# Editing a minibinder against 3-isopropylmalate dehydrogenase

Target, bacterial 3-isopropylmalate dehydrogenase: MTKKIVILPGDGIGPEIVMQAVMVLHEIGDKFNHGFIISEQLIGDVSLETVGCSLPDKTIEKCKESDAVLLGAVGGDPNVNKWKDHPEGDRPEKGLLKIRKELNLYSNLRPAILYPQLKDASPLKSEIIGNNLDVMIVRELISGIYFGKKNRTVNEADDEESFATDELFYSKKEIRRILKNGFEIAQKRNKNVVVVDKANVLETSKLWREVTAEVAKDFPDVTYSHMYVDNAAMQLVVNPKQFDVIVTTNMFGDILSDEASMITGSIGMLPSASLGDTKLGLYEPSHGSAPDIAGKDIANPIATILSVAMMFRYSFDLEKEARAIENAVGKVLEEGYRTKDIYTDGDTLVGTAKMGELICERIENNE

Starting minibinder, 66 residues: MGWISFENSKKYYERMRKYKRRRIRELEKEVKEARESGSPEYEKILERLQRWKRDLARLIEIERSQ

In silico complex, binder last:
Amino acid sequence: MTKKIVILPGDGIGPEIVMQAVMVLHEIGDKFNHGFIISEQLIGDVSLETVGCSLPDKTIEKCKESDAVLLGAVGGDPNVNKWKDHPEGDRPEKGLLKIRKELNLYSNLRPAILYPQLKDASPLKSEIIGNNLDVMIVRELISGIYFGKKNRTVNEADDEESFATDELFYSKKEIRRILKNGFEIAQKRNKNVVVVDKANVLETSKLWREVTAEVAKDFPDVTYSHMYVDNAAMQLVVNPKQFDVIVTTNMFGDILSDEASMITGSIGMLPSASLGDTKLGLYEPSHGSAPDIAGKDIANPIATILSVAMMFRYSFDLEKEARAIENAVGKVLEEGYRTKDIYTDGDTLVGTAKMGELICERIENNE
Amino acid sequence: MGWISFENSKKYYERMRKYKRRRIRELEKEVKEARESGSPEYEKILERLQRWKRDLARLIEIERSQ
Repeated sequence: MTKKIVILPGDGIGPEIVMQAVMVLHEIGDKFNHGFIISEQLIGDVSLETVGCSLPDKTIEKCKESDAVLLGAVGGDPNVNKWKDHPEGDRPEKGLLKIRKELNLYSNLRPAILYPQLKDASPLKSEIIGNNLDVMIVRELISGIYFGKKNRTVNEADDEESFATDELFYSKKEIRRILKNGFEIAQKRNKNVVVVDKANVLETSKLWREVTAEVAKDFPDVTYSHMYVDNAAMQLVVNPKQFDVIVTTNMFGDILSDEASMITGSIGMLPSASLGDTKLGLYEPSHGSAPDIAGKDIANPIATILSVAMMFRYSFDLEKEARAIENAVGKVLEEGYRTKDIYTDGDTLVGTAKMGELICERIENNE
Repeated sequence: MGWISFENSKKYYERMRKYKRRRIRELEKEVKEARESGSPEYEKILERLQRWKRDLARLIEIERSQ
């Protein structure tokens, strides 16, 4: 088969980690007889430098015409507000927010995976975390409190009465589409969904529960329950292995996915996907651009490579290819190879490019 | 047969060619060692080398056709 892929290397370590992901794409194409047409486009700080905006219209057009998008990283040096005086207030990060909105990518998949070979990276006690973890957080990405109406009101007569409001809005349509996606993902996993909300307080959470009951009728093979977000945050610490798929709001998912990533202790390993109504998805590592190590052959390419595995699974419906990538990563870790971020004494330290080559070799060998 | 093409981007072709040439050199050493030792794996290693050579030739042909 032939697929069109847009690559957005972006900023910092983005170009070097995307290079390794492209090597993996090539190796999979050779092994499984696939063709790929790759178009490189601009986003982020490099786009601002080159064409004056963080997300060119050409980039949006190319992404909409593609079968999938692979992003490296977005963001310049966090200690330098380089674009503070931009006439339209543009910044590298706004490009990423805009492309998610332009492509209607409402479902953000954040796996929290602890590999057996890296179990000691977890800050949790071994009796709690065991030898592995595999939790999927499905975060609503383009609505909720981050996108509701915002207000700041100054009371000139009495400044103590000045106030601010942030609207939390979800329609049934928005809730239904994220829940349907979450249940579909659980069908590919262990068939259990926990919908996380704050229904003891929030009307939107009560609506989420109503729509969950409706959606669940279409998935009789999937079990589900509800959990308040404060309990969910505690349960991720004391009993993370109970979870298969968590489906939740934008803000709750933002917070819980960061918590889950830290309990694995291996953020350089964690991919992500952003999905909408079509097979088109945006795939990227969960980590940032790390400008301090850019160009030094230090960065861990594995999260970006595993984002390609997610691309094969969710955009291409190619499970064998996705598993071949994941198994190759596991083999490389089993053989003791580590980039600096996951290295401990006794391991074999490798750079970015060597890690990518090792993974390609294990895909080819299928050993 | 699988393939990959890039819109006006020599850097990805260069990286892939360098990798494949290195792997071919390594496999040529393995074929020689397997032949000299009488290894039962000789035919398997030789077939693997021939596959890598075909894959490299295909990559070069795709780049040239652009």

The site combined a strand edge with a helical surface. The binder's short strand paired with the target backbone from His34 to Ile38. Its first helix crossed target Met19, Val22, Met23 and His26, and both its helices reached an acidic rim that included target Asp30, Glu357, Glu361 and Glu364.

All structures were computed, and effects on binding were estimated from the modelled interfaces rather than measured.

## L59D

This edit was predicted to be severely damaging relative to the start. Binder Leu59, in the second helix, had only grazed target His26. Aspartate made no lasting contact, and the binder adopted a different pose. So slight a contact hardly explained the result, though a charge here may have disturbed the binder's own packing.

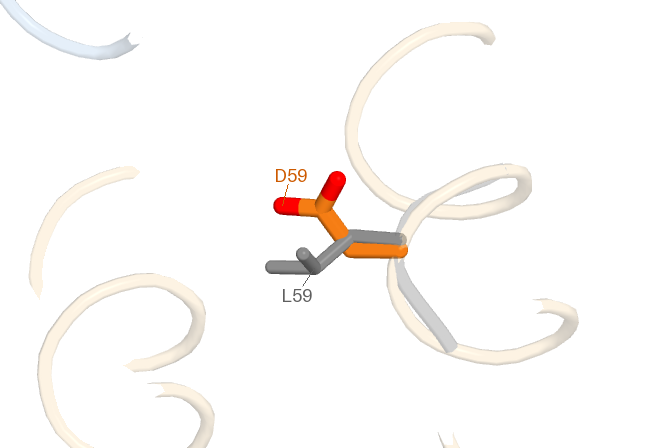
L59D with the old binder overlaid on the new pose, old side chain gray and new one orange; target residues, blue in close-ups, are too distant to appear here. Here and below, any dashes link polar atoms that lie close in one sampled model; the text goes by what most predictions agree on, which may be fewer bonds.

## D55F

D55F was predicted to be advantageous, and this mutant became the best design so far. Binder Asp55, in the second helix, had held a negative charge beside target Asp30. Phenylalanine rested against that residue instead, plausibly replacing repulsion with surface contact. Binder Asn8 also gained a hydrogen bond to the backbone of target Glu40, and binder Arg23 a salt bridge to target Glu364.

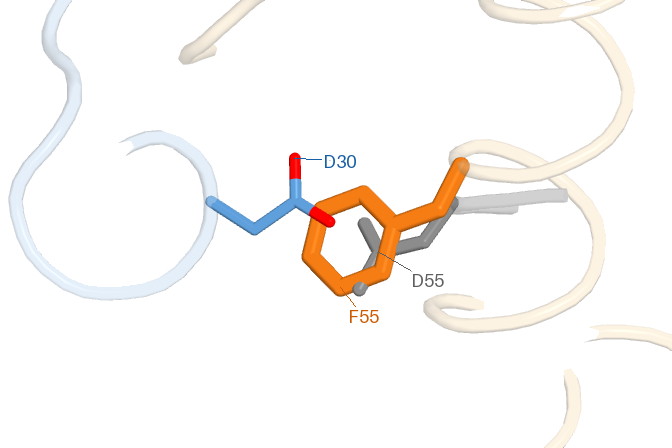
D55F beside target Asp30.

## R15Y + W52H

Added to D55F, this pair was predicted to be advantageous, and both edits were carried forward. In the first helix, binder Tyr15 kept arginine's contacts with target Met19, Met23 and Gln20 but gave up those with Ala353 and Glu357, including a salt bridge. An aromatic ring may suit the two methionines.

In the second helix, binder His52 touched and hydrogen-bonded to target Glu364, as tryptophan had, while neighbouring Arg51 gained a salt bridge to target Asp30. Neither edit was tried alone, so the credit could not be divided.

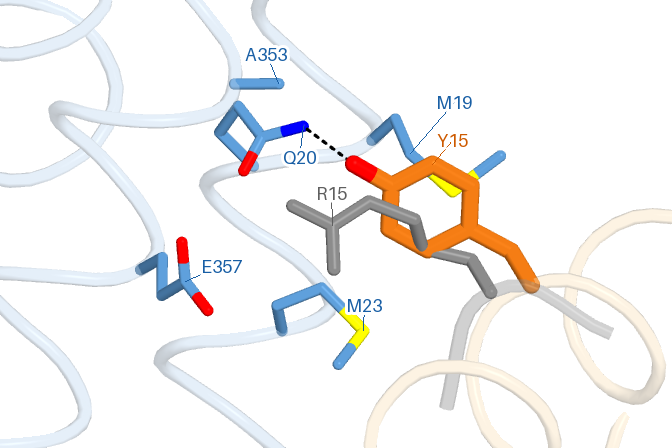
R15Y with target Met19, Gln20, Met23, Ala353 and Glu357.

## M16I

The prediction for M16I was advantageous, so it joined the best design so far. Binder Ile16, in the first helix, lay against target Met23 and His26 just as methionine had, leaving no obvious local explanation. The stiffer, branched side chain may have seated the helix better, since hydrogen bonds appeared from binder Ser9 to target Glu40 and from binder His52 to target Asp30.

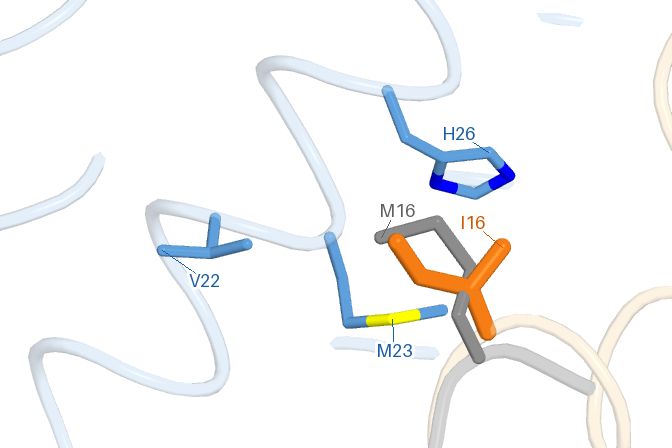
M16I with target Val22, Met23 and His26.

## F55N

Asparagine at binder position 55 was predicted to be damaging, and phenylalanine stayed. In the best design so far, the ring leaned on both target His26 and Asp30. Asparagine still touched Asp30 but met His26 through a hydrogen bond, and binder Tyr19 lost its contact with that histidine. A neutral side chain was apparently not enough, suggesting that the ring's broad surface mattered.

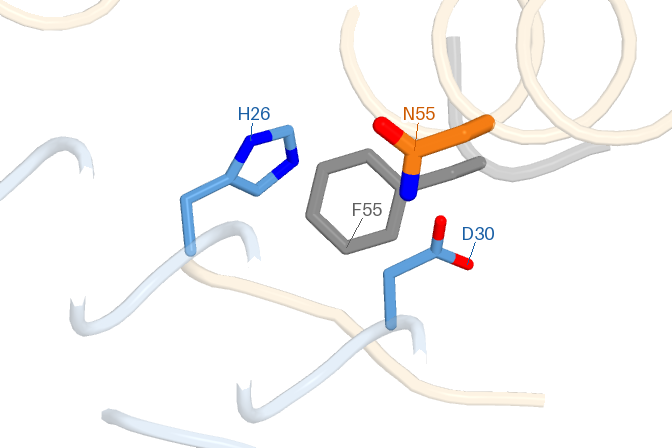
F55N with target His26 and Asp30.

## W3F + F55R

Together, these edits were predicted to be damaging and were not kept. In the strand, binder Phe3 preserved tryptophan's contacts with target Thr2, Gly35 and Ile37, along with the backbone pairing. Binder Arg55 formed a salt bridge to target Asp30 but no longer covered His26. That loss was a plausible cause, although a cost from W3F could not be excluded.

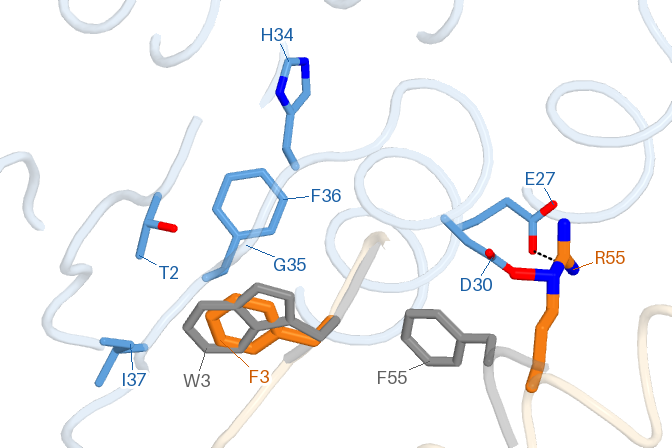
W3F + F55R with target Thr2, Glu27, Asp30 and His34 to Ile37.

## R22A

R22A was predicted to be tolerated, with no clear change, so arginine remained. Binder Arg22, in the first helix, had formed salt bridges to target Glu357 and Glu361, and alanine lost both. Surface ion pairs compete with water, which may explain why these counted for little.

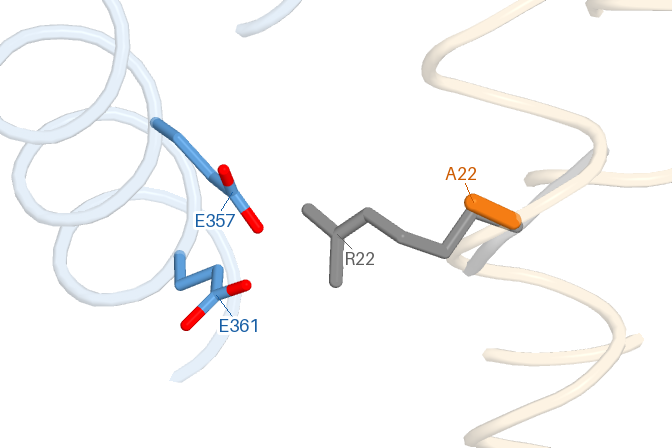
R22A with target Glu357 and Glu361.

## R23S + R51Y

This combination was predicted to be strongly damaging and was dropped. In the first helix, binder Ser23 lost arginine's contact with target Glu361 and its salt bridge to Glu364. In the second, binder Tyr51 hydrogen-bonded to target Asp30 but gave up salt bridges to Glu27 and Asp30 and contact with Lys31. Removing two positive charges from the acidic rim may have been too much, though neither edit was isolated.

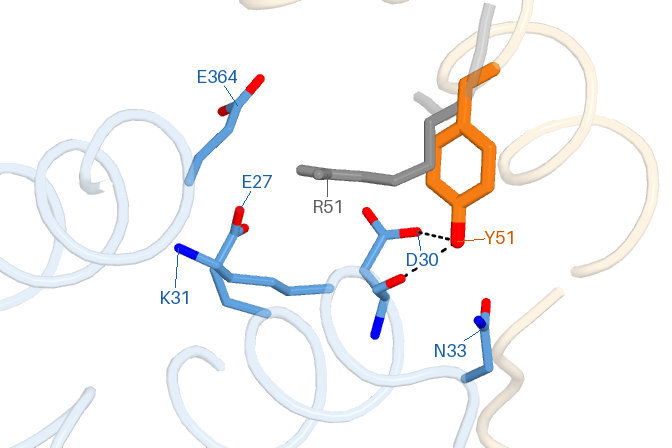
R51Y with target Glu27, Asp30, Lys31, Asn33 and Glu364.

## R48D

This charge reversal was predicted to be tolerated, but offered no gain and was left out. Binder Arg48, in the second helix, had touched target Glu364 and hydrogen-bonded to Asn365, whereas aspartate held no stable contact. Binder Tyr19 picked up contacts with target Glu361 and Glu364, perhaps compensating.

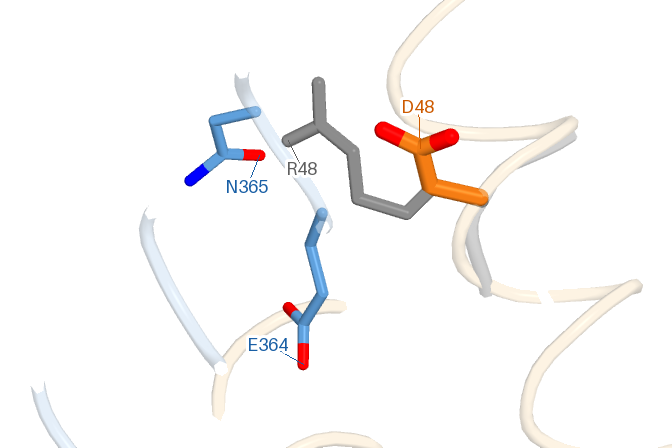
R48D with target Glu364 and Asn365.

## F6R + R23Y

A heavily damaging effect was predicted for this mutant, and neither edit was retained. Binder Phe6, in the strand, had nestled against target Val22 and Ile38. Arginine engaged neither, and binder Trp3 lost its backbone bonds to target His34 and Phe36. Binder Tyr23 exchanged arginine's contacts for a hydrogen bond to target Glu364. A charge facing the hydrophobic patch probably loosened the strand, but R23Y may also have contributed.

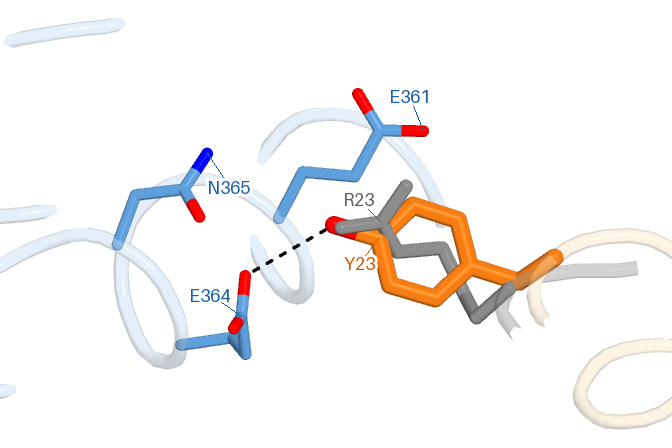
R23Y with target Glu361, Glu364 and Asn365.

## Y19W

The larger ring was predicted to be tolerated, leaving the best design so far unchanged. In the first helix, binder Trp19 kept tyrosine's contacts with target Met23 and Glu357, lost His26, and reached Cys360 and Glu361. The trade appeared roughly even.

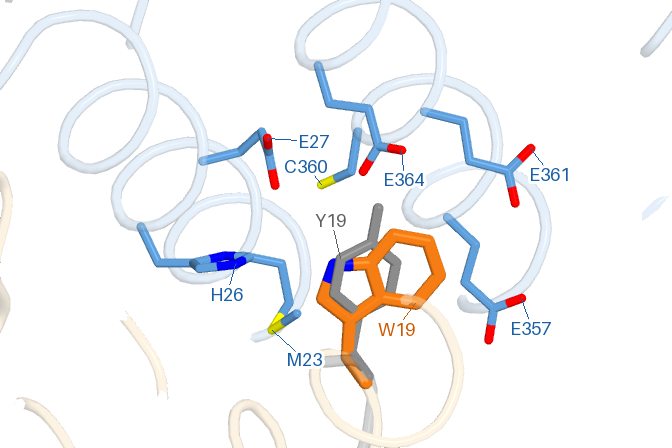
Y19W with target Met23, His26, Glu27, Glu357, Cys360, Glu361 and Glu364.

## W3M + K20D

These edits were predicted to be very damaging and were set aside. Binder Met3 maintained the backbone pairing but lost tryptophan's contacts with target Thr2, Gly35 and Ile37. Binder Lys20, in the first helix, had lain along target His26 and formed salt bridges to Glu27 and Asp30, all of which aspartate lost. The pose also shifted. Reduced cover over the strand and charge repulsion were both reasonable explanations.

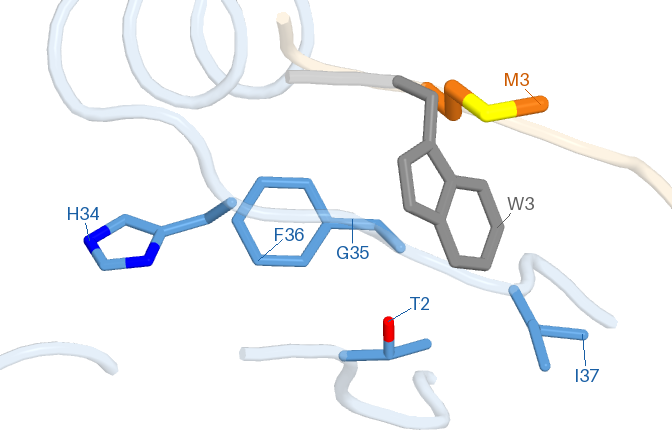
W3M with target Thr2 and His34 to Ile37.

## R23N + L27E

Predicted to be tolerated, this pair came out about level with the best design so far and was not adopted. Binder Asn23 lost arginine's contacts with target Glu361 and Glu364. Further along the helix, binder Leu27 had only brushed target Glu364, and glutamate found no regular partner.

Binder Arg51 gained a salt bridge to target Glu364, possibly standing in for Arg23. Losing the Arg23 contacts therefore seemed insufficient by itself to explain the earlier double mutants involving that position.

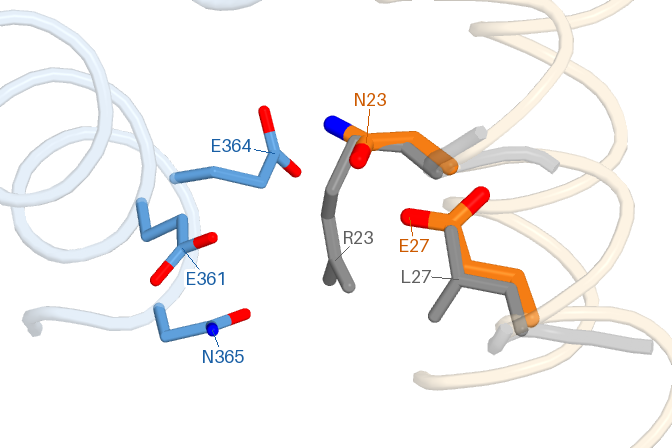
R23N + L27E with target Glu361, Glu364 and Asn365.

## F6I

F6I was predicted to be severely damaging, so phenylalanine was kept. Binder Ile6 still met target Ile38 but no longer reached Val22. Nearby contacts also disappeared, from binder Ile4, Glu7 and Asn8 to target Phe36, Ile37 and Glu40, respectively. Hydrophobicity alone seemed inadequate, and the ring's reach across target helix and strand probably anchored this segment.

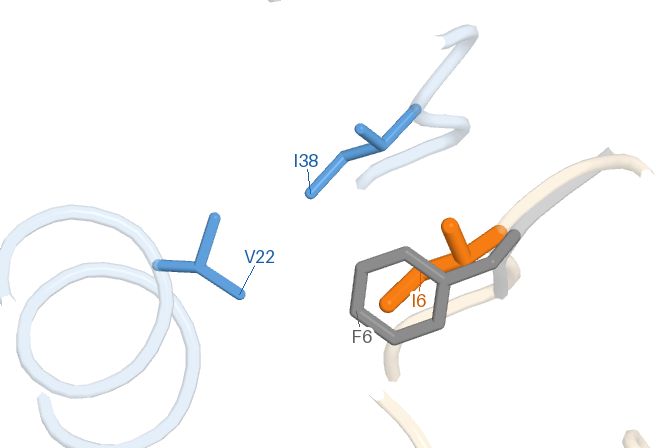
F6I with target Val22 and Ile38.

## F55D

Restoring the starting aspartate was predicted to be damaging, and the edit was rejected. Binder Asp55 hydrogen-bonded to target His26 in place of the ring's contact, and it put a negative charge back beside target Asp30. As with asparagine and arginine here, binder Tyr19 lost contact with target His26, supporting a role for Phe55 in organising this patch.

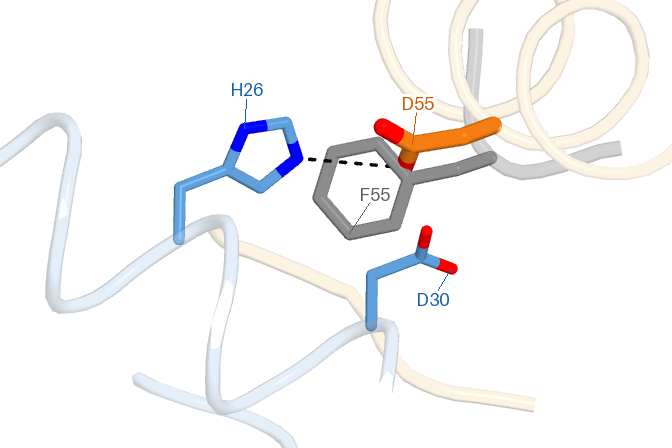
F55D with target His26 and Asp30.

## The final design and what this target wants

The best design overall carried R15Y + M16I + W52H + D55F. It was predicted to be far better than the start, with a confidently modelled interface.

Final sequence: MGWISFENSKKYYEYIRKYKRRRIRELEKEVKEARESGSPEYEKILERLQRHKRFLARLIEIERSQ

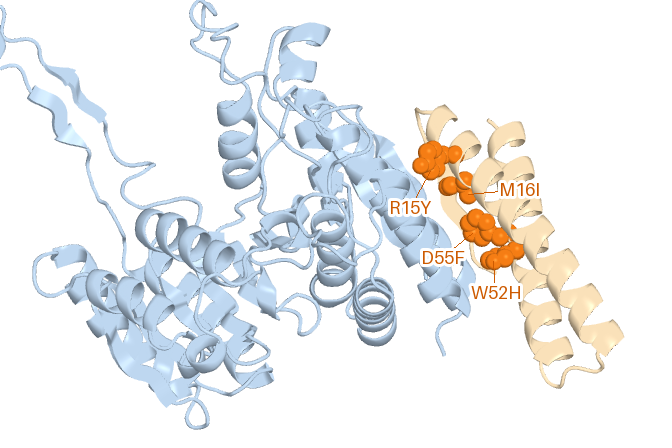
The whole final complex, with the target pale blue, the binder pale orange and side chains that differ from the start as orange spheres.

The predictions favored a binder strand paired with target His34 to Ile38, with binder Phe6 spanning target Val22 and Ile38. On the target helix, they favored binder Ile16 against Met23 and His26, and binder Phe55 over His26 and Asp30. Binder Tyr15 and His52 were favored as a pair. Keeping binder Trp3 over the strand, and positive Lys20 and Arg51 facing target Glu27 and Asp30, looked prudent, although that evidence came only from double mutants.

There was more freedom toward the target's C-terminal helix, where binder Arg22, Arg23 and Arg48 were each replaced in a tolerated mutant and position 19 accepted tryptophan. The predictions argued against isoleucine at binder position 6, small polar or acidic residues at 55, aspartate at 59, and the paired edits that removed the positive charge at 20 or 51 or introduced one at 6 or 55.